# Fitting a nanobody to a mixed surface on a nuclear receptor protein

A surface that mixes hydrophobic side chains with charges poses an awkward problem: a binder must cover the greasy patches without stranding charged groups away from water. The target here, a nuclear receptor domain-containing protein from Strongyloidea, presented such a site, and the binder was a nanobody.

Target sequence: MNRSSPATMNIITAAELKNEDHRCLVCGAQATGFHFDAQSCSACAAFFRRTVSLKKKFICIANRSDCQVHYTMHQICRACRFEKCLKAGMNRDGMCS

Starting nanobody: QVQLVESGGGVVQTGDSLMLSCTVSGHTFSTSRLGWFRQTPRKQREFVAAIQAGGGIAIYGNSVKGRFTVSRDNAKNMVYLRMNSLKPEDTAVYFCAVARRRTLGFLSEEKYAYWGQGTQVTVSS

Predicted structure:
């Protein structure tokens, strides 16, 4: 197998660093870029776009606004997903730029 | 030009709490991603925490997770690091930094464009 340089072995491998460092800030899936000014995956970007464009409003059924949002979950609370999009820095100004 | 000034460092005892502040000069603060790093002599800067432009998402290094909290106040152009349950191994110079624009990632020094001068935190046994 490949042997990394001494600098790479000081912390973690370059592949491991990229995998950990390039996660969607909303759901933890691999980020595909900056969407609406936030490091995110395309699915969360599409969700944000639809929510804003269609002026959808969601209510957290648990009524605590603290649901876990993760790409491996079968169902994701849409209210909490949207709140996390906003907390990650997504904004409408990024839709037009 | 972006300038960062850390404050709040000092000498404390094991188990104490301390809050660091970083004032960021520049009109880009509200759209900037910010991080905290620390450095001991002869070592590379270690990632401590980062906070996203929206101010709600924070990411922590494994050695500080659960003990440190990063926050920001966009109205005051300030970022904070509250450090609880301090240990001798937290002794370091702490730096705040502004991430490079539209660069994926935040865990390593090269992701950051502007750095403060640092503030010393010393945790006695």
């Amino acid at each position: 197998m490949n042997r990394s340089s001494p600098a790479t072995m000081n912390i973690i491998t370059a592949a491991e660093l990229k995998n950990e460092d390039h996660r969607c800030l909303v759901c933890g899936a691999q980020a595909t870029g900056f969407h609406f000014d936030a490091q995110s995956c395309s699915a969360c970007a599409a969700f944000f776009r639809r929510t804003v464009s269609l002026k959808k409003k969601f209510i957290c059924i648990a009524n605590r606004s603290d649901c876990q949002v993760h790409y491996t979950m079968h169902q994701i609370c849409r209210a909490c997903r949207f709140e996390k999009c906003l907390k990650a820095g997504m904004n409408r100004d990024g839709m037009c730029s | 030009q972006v300038q960062l000034v850390e404050s709040g460092g000092g000498v404390v005892q094991t188990g104490d709490s301390l809050m660091l502040s970083c004032t960021v000069s520049g009109h880009t603060f509200s759209t900037s991603r910010l991080g905290w790093f620390r450095q001991t002599p002869r070592k590379q800067r270690e990632f401590v925490a980062a906070i996203q432009a929206g101010g709600g998402i924070a990411i922590y290094g494994n050695s500080v997770k659960g003990r440190f909290t990063v926050s920001r106040d966009n109205a005051k152009n300030m970022v904070y690091l509250r450090m609880n349950s301090l240990k001798p191994e937290d002794t370091a110079v702490y730096f705040c930094a502004v991430a490079r624009r539209r660069t994926l990632g935040f865990l390593s020094e090269e992701k950051y464009a502007y750095w403060g001068q640092g503030t010393q935190v010393t945790v006695s046994s």

Residues are numbered sequentially along each chain, with no antibody numbering scheme. All structures were modeled, so every effect on binding should be read as a prediction, not a measurement.

Initially, the binder's R33 in CDR1 rested on target F34, while CDR2 lay against target L25, K84, K87 and A88. CDR3 reached from target L17, E20, D21 and H22 to F34, D37 and Q39. Each trial was compared with the parent sequence, meaning the best design up to that point. All substitutions were in the binder.

## Trial 1: G56→Q, I57→E, T103→M

The predicted effect was negative, and the parent sequence stayed. In CDR2, I57 had packed against target L25, K84, K87 and A88 and shared a backbone hydrogen bond with K87. Glutamate lost that bond and made only glancing contact, probably a poor fit for this largely nonpolar seat. Q56 gained packing on K87, while position 103 in CDR3 still only grazed target F34.

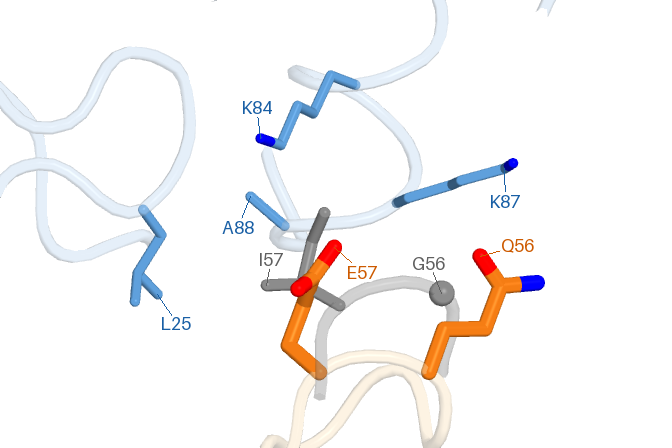
I57→E and G56→Q near target L25, K84, K87 and A88, with old side chains gray, new ones orange and target residues blue. The close-ups each come from a single predicted structure, whose polar contacts are dashed; the text follows the consensus of the predictions, so the two can differ.

## Trial 2: G54→I, G55→Q, G56→I

Replacing these CDR2 glycines had a strongly negative predicted effect. Each had lightly touched target K87, and G54 also G89, but the variant could not be placed reliably. Glycine takes little room and permits unusual backbone angles, so three larger residues may have crowded or distorted the turn.

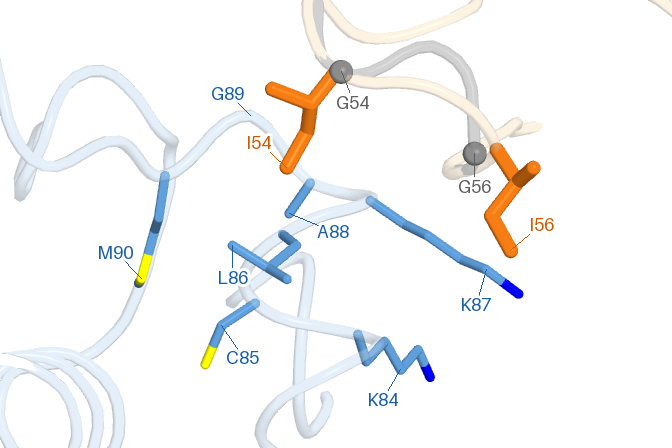
G54→I and G56→I near target L86, K87, A88 and G89, with the variant overlaid on the earlier pose.

## Trial 3: R102→K, G105→R

This CDR3 pair also had a large negative predicted effect, leaving no trustworthy binding geometry. R102 had formed a salt bridge with target D37, and the backbone of G105 had hydrogen-bonded to target Q39. Since lysine preserves the charge, a bulky arginine at the close approach to Q39 seemed the likelier problem, although neither was tested alone.

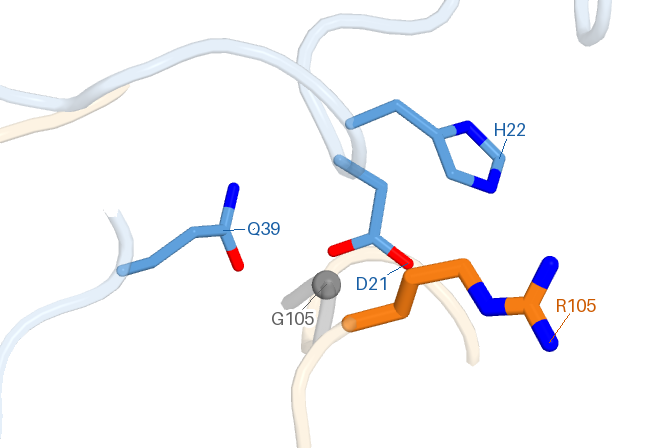
G105→R beside target D21, H22 and Q39.

## Trial 4: I57→L, F106→Y

The predicted effect was positive, and this variant became the parent sequence. L57 kept the backbone bond to target K87 and the packing on L25, K87 and A88, though not on K84. In CDR3, Y106 lay on target L25 and hydrogen-bonded through its backbone to D21, just as phenylalanine had. These similar contacts did not explain the gain.

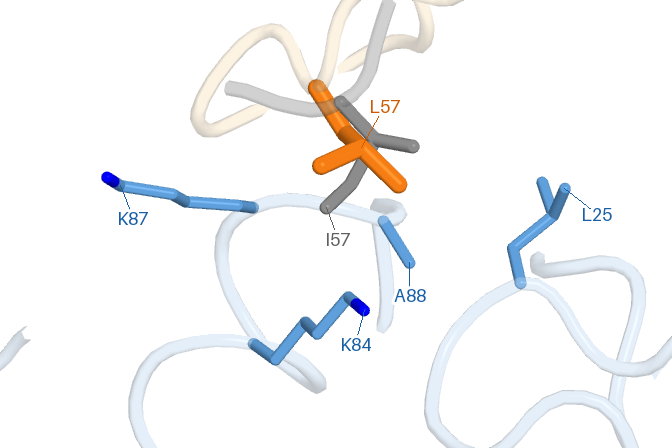
I57→L among target L25, K84, K87 and A88.

## Trial 5: Q52→M, G55→L, T103→I

Together these had a positive predicted effect, and all were carried forward. M52 in CDR2 covered target L25 and A88, as glutamine had, but with a nonpolar side chain that plausibly suited them better. L55 packed on helical target residues L86 and K87, although backbone bonds from position 55 to L86 and from G56 to K87 disappeared. I103 remained marginal to target F34.

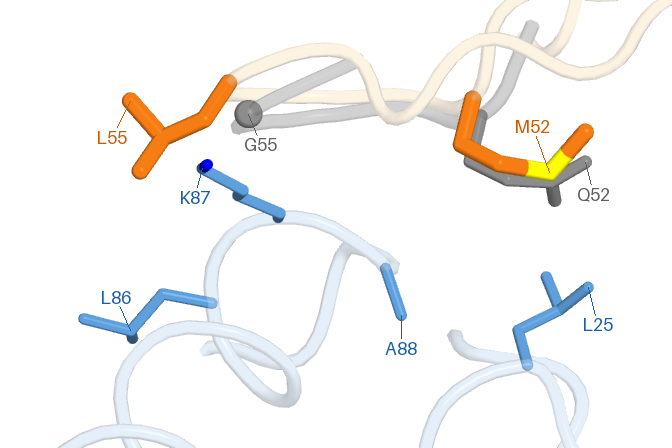
Q52→M and G55→L with target L25, L86, K87 and A88.

## Trial 6: L55→S, R102→N, L104→D

A strongly negative predicted effect ruled out this set, which gave no dependable pose. In the parent sequence, L104 of CDR3 nestled among target H22, G33, F34 and Q39, where burying an aspartate would probably be costly. Asparagine could not reproduce the salt bridge from R102 to target D37, and serine offered little to replace the packing of L55 on L86 and K87.

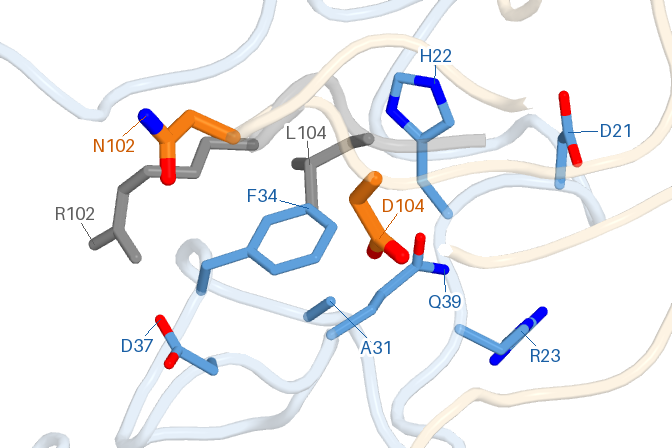
L104→D and R102→N near target H22, F34, D37 and Q39, with the variant superimposed on the earlier pose.

## Trial 7: L104→F, Y106→A, L107→F

For these CDR3 substitutions, the predicted effect was sharply negative. F104 reached target A31 but lost F34, as did the binder's R33. A106 kept its backbone bond to target D21 but no longer covered L25. F107 added packing on target E20, and CDR2 regained backbone bonds to L86 and K87. Those gains apparently could not offset uncovering two hydrophobic side chains.

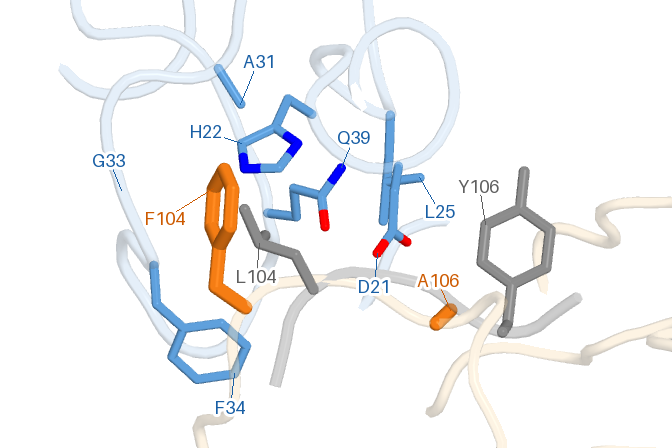
L104→F and Y106→A near target H22, L25, A31, F34 and Q39.

## Trial 8: L57→F, R102→F, L104→K

The predicted effect was heavily negative, and the model found no convincing placement. Lysine introduced a charge where L104 had packed against target F34 and its neighbors, while F102 removed the charge paired with target D37. F57 also added bulk where leucine had met target K87. Any of these could have contributed.

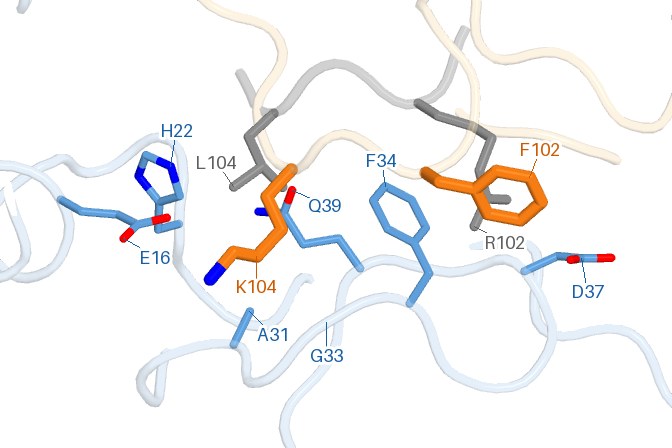
L104→K and R102→F near target H22, G33, F34, D37 and Q39.

## Trial 9: M52→K, I103→T

Here the predicted effect was negative by a wide margin, with the binder's position left uncertain. M52 had rested on target L25 and A88, neither of whose side chains could compensate a lysine's charge. I103 had only brushed target F34, making position 52 the more obvious suspect, though an effect on CDR3 shape remained possible.

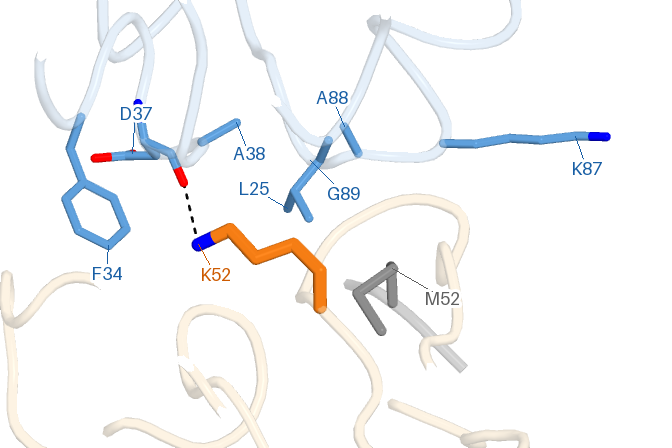
M52→K near target L25, K87 and A88.

## Trial 10: A53→P, L55→R

These CDR2 substitutions had a positive predicted effect and entered the parent sequence. R55 preserved the packing on target L86 and K87, added a salt bridge to E83 and restored the backbone bond to L86. Arginine can do both jobs because its charged tip follows a hydrocarbon stem. P53, like alanine, touched the target only lightly around K87 and G89, but it may have stiffened the loop.

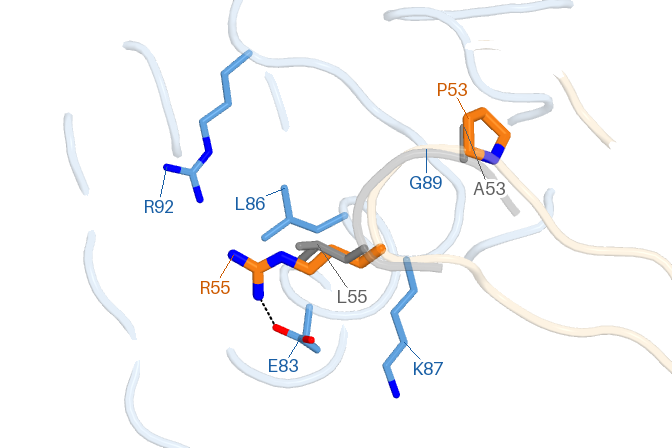
L55→R and A53→P with target E83, L86, K87 and G89.

## Trial 11: I103→V, L104→Y

The pair produced a large negative predicted effect. Y104 retained leucine's packing partners and added hydrogen bonds to the target backbone at T32 and G33, while V103 still skimmed F34 and L57 gained contact with target L25. The contacts therefore did not account for the loss. One possibility was that the ring fitted less comfortably than leucine.

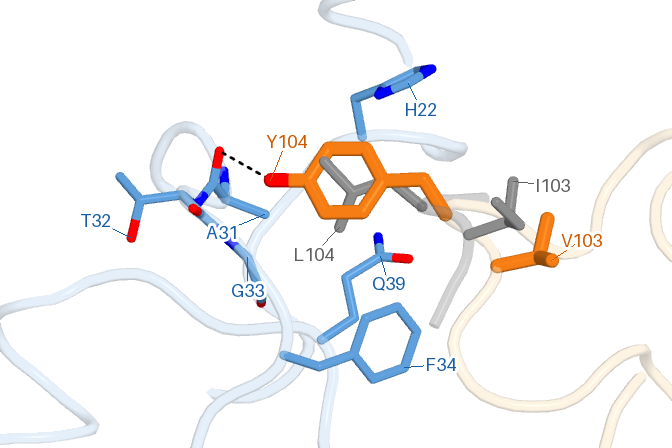
L104→Y and I103→V near target H22, T32, G33, F34 and Q39.

## Trial 12: M52→A, I103→T

A strongly negative predicted effect left the parent sequence in place. Alanine still met target A88 but fell short of L25. L57 picked up target L25 and K84, while R55 lost its backbone bond to L86, suggesting that CDR2 had shifted. T103 stayed peripheral to F34, but because it also appeared in trial 9, neither loss could be assigned to position 52 alone.

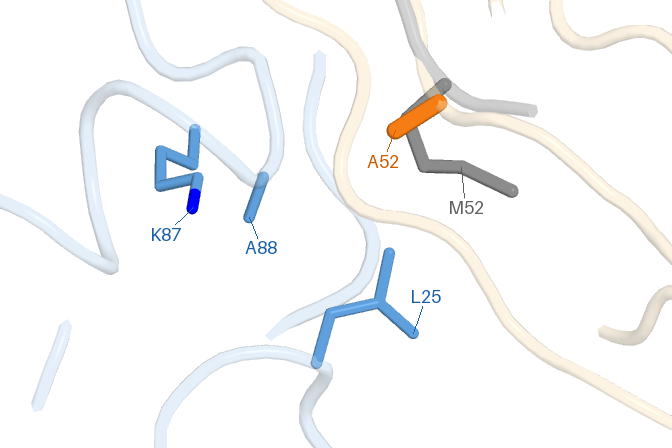
M52→A beside target L25, K87 and A88.

## Trial 13: P53→D, L107→Y

The predicted effect was again strongly negative. L107 had packed on helical target residues L17, E20 and D21; tyrosine lost L17 while keeping the backbone bond to D21. D53 made only slight contacts, but one was with target D37, where like charges may have repelled. R55 lost its backbone bond to L86, although L57 gained packing on L25.

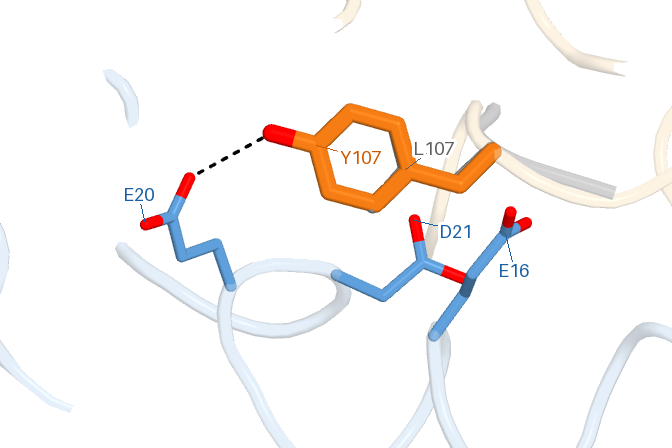
L107→Y near target E16, E20 and D21, with the old binder overlaid on the new pose.

## Trial 14: P53→R, I59→L, L107→G

This combination had a negative predicted effect. R53 packed on target D37 and G89 and hydrogen-bonded to the G89 backbone, while position 59 in CDR2 still only grazed L25. G107 kept its backbone bond to D21 but gave up leucine's packing. Elsewhere, M52 left target A88, Y106 traded packing on L25 for D21, and R55 lost its bond to L86. The new contacts apparently did not repay these losses.

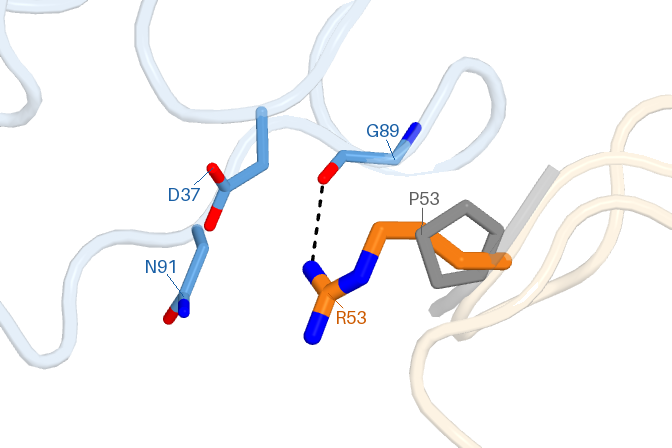
P53→R with target D37, G89 and N91.

## Trial 15: R55→K, R102→Y

The predicted effect was essentially neutral, and the parent sequence was retained. K55 reproduced arginine's salt bridge to target E83 and its contacts with L86 and K87. Y102 still packed on target F34 and replaced the salt bridge to D37 with a hydrogen bond. This suggested that a positive charge at 102 was dispensable when both partners remained engaged.

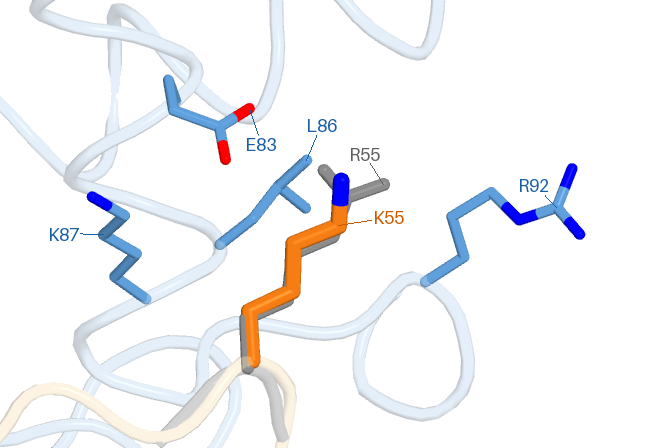
R55→K near target E83, L86, K87 and R92.

## Trial 16: R55→G, Y106→F

Restoring these two starting residues had a negative predicted effect. G55 made no consistent target contact, forfeiting the salt bridge to E83, the backbone bond to L86 and the packing on L86 and K87. F106 kept tyrosine's contacts with target D21 and L25, and L57 gained L25. Position 55 thus offered the clearer explanation.

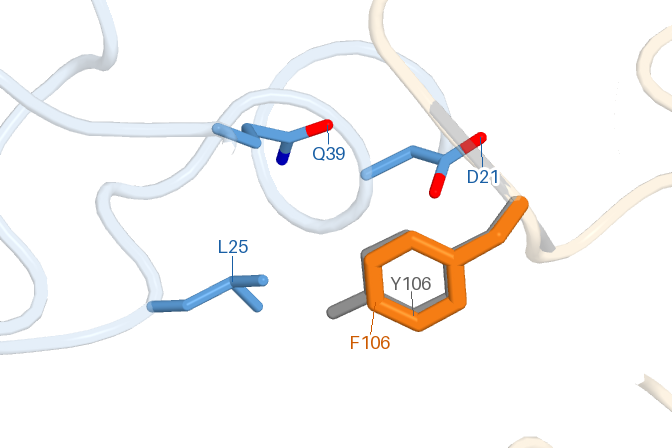
Y106→F beside target D21, L25 and Q39.

## The final design and what the target favored

The best design came from trial 10. Its interface was modeled with confidence, and the combined predicted effect of Q52→M, A53→P, G55→R, I57→L, T103→I and F106→Y was strongly positive.

Final nanobody: QVQLVESGGGVVQTGDSLMLSCTVSGHTFSTSRLGWFRQTPRKQREFVAAIMPGRGLAIYGNSVKGRFTVSRDNAKNMVYLRMNSLKPEDTAVYFCAVARRRILGYLSEEKYAYWGQGTQVTVSS

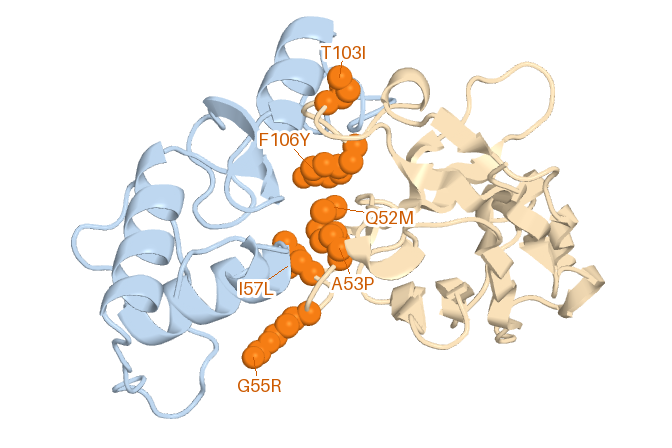
The final complex, with the target pale blue, the binder pale orange and side chains that differ from the start shown as orange spheres.

Because substitutions came in groups, preferences at single positions remained inferences. In CDR2, the predictions favored methionine at 52 against target L25 and A88, leucine at 57 against K87 and A88, and arginine or lysine at 55 to lie along L86 and K87 and pair with E83. Proline at 53 and the glycines at 54 and 56 completed that loop.

In CDR3, they favored arginine or tyrosine at 102 to cover target F34, alongside the binder's R33, and bond to D37. Leucine suited 104, among target H22, G33, F34 and Q39, followed by glycine at 105 beside Q39. An aromatic ring at 106 covered L25 and leucine at 107 reached L17, with both backbones bonding to D21.

The predictions argued against charges at 52, 57 or 104, aromatic rings at 104, aspartate at 53 and shortened side chains at 52, 106 or 107. Overall, they favored well-fitted nonpolar side chains over the target's hydrophobic patches, with polar partners placed at E83 and D37.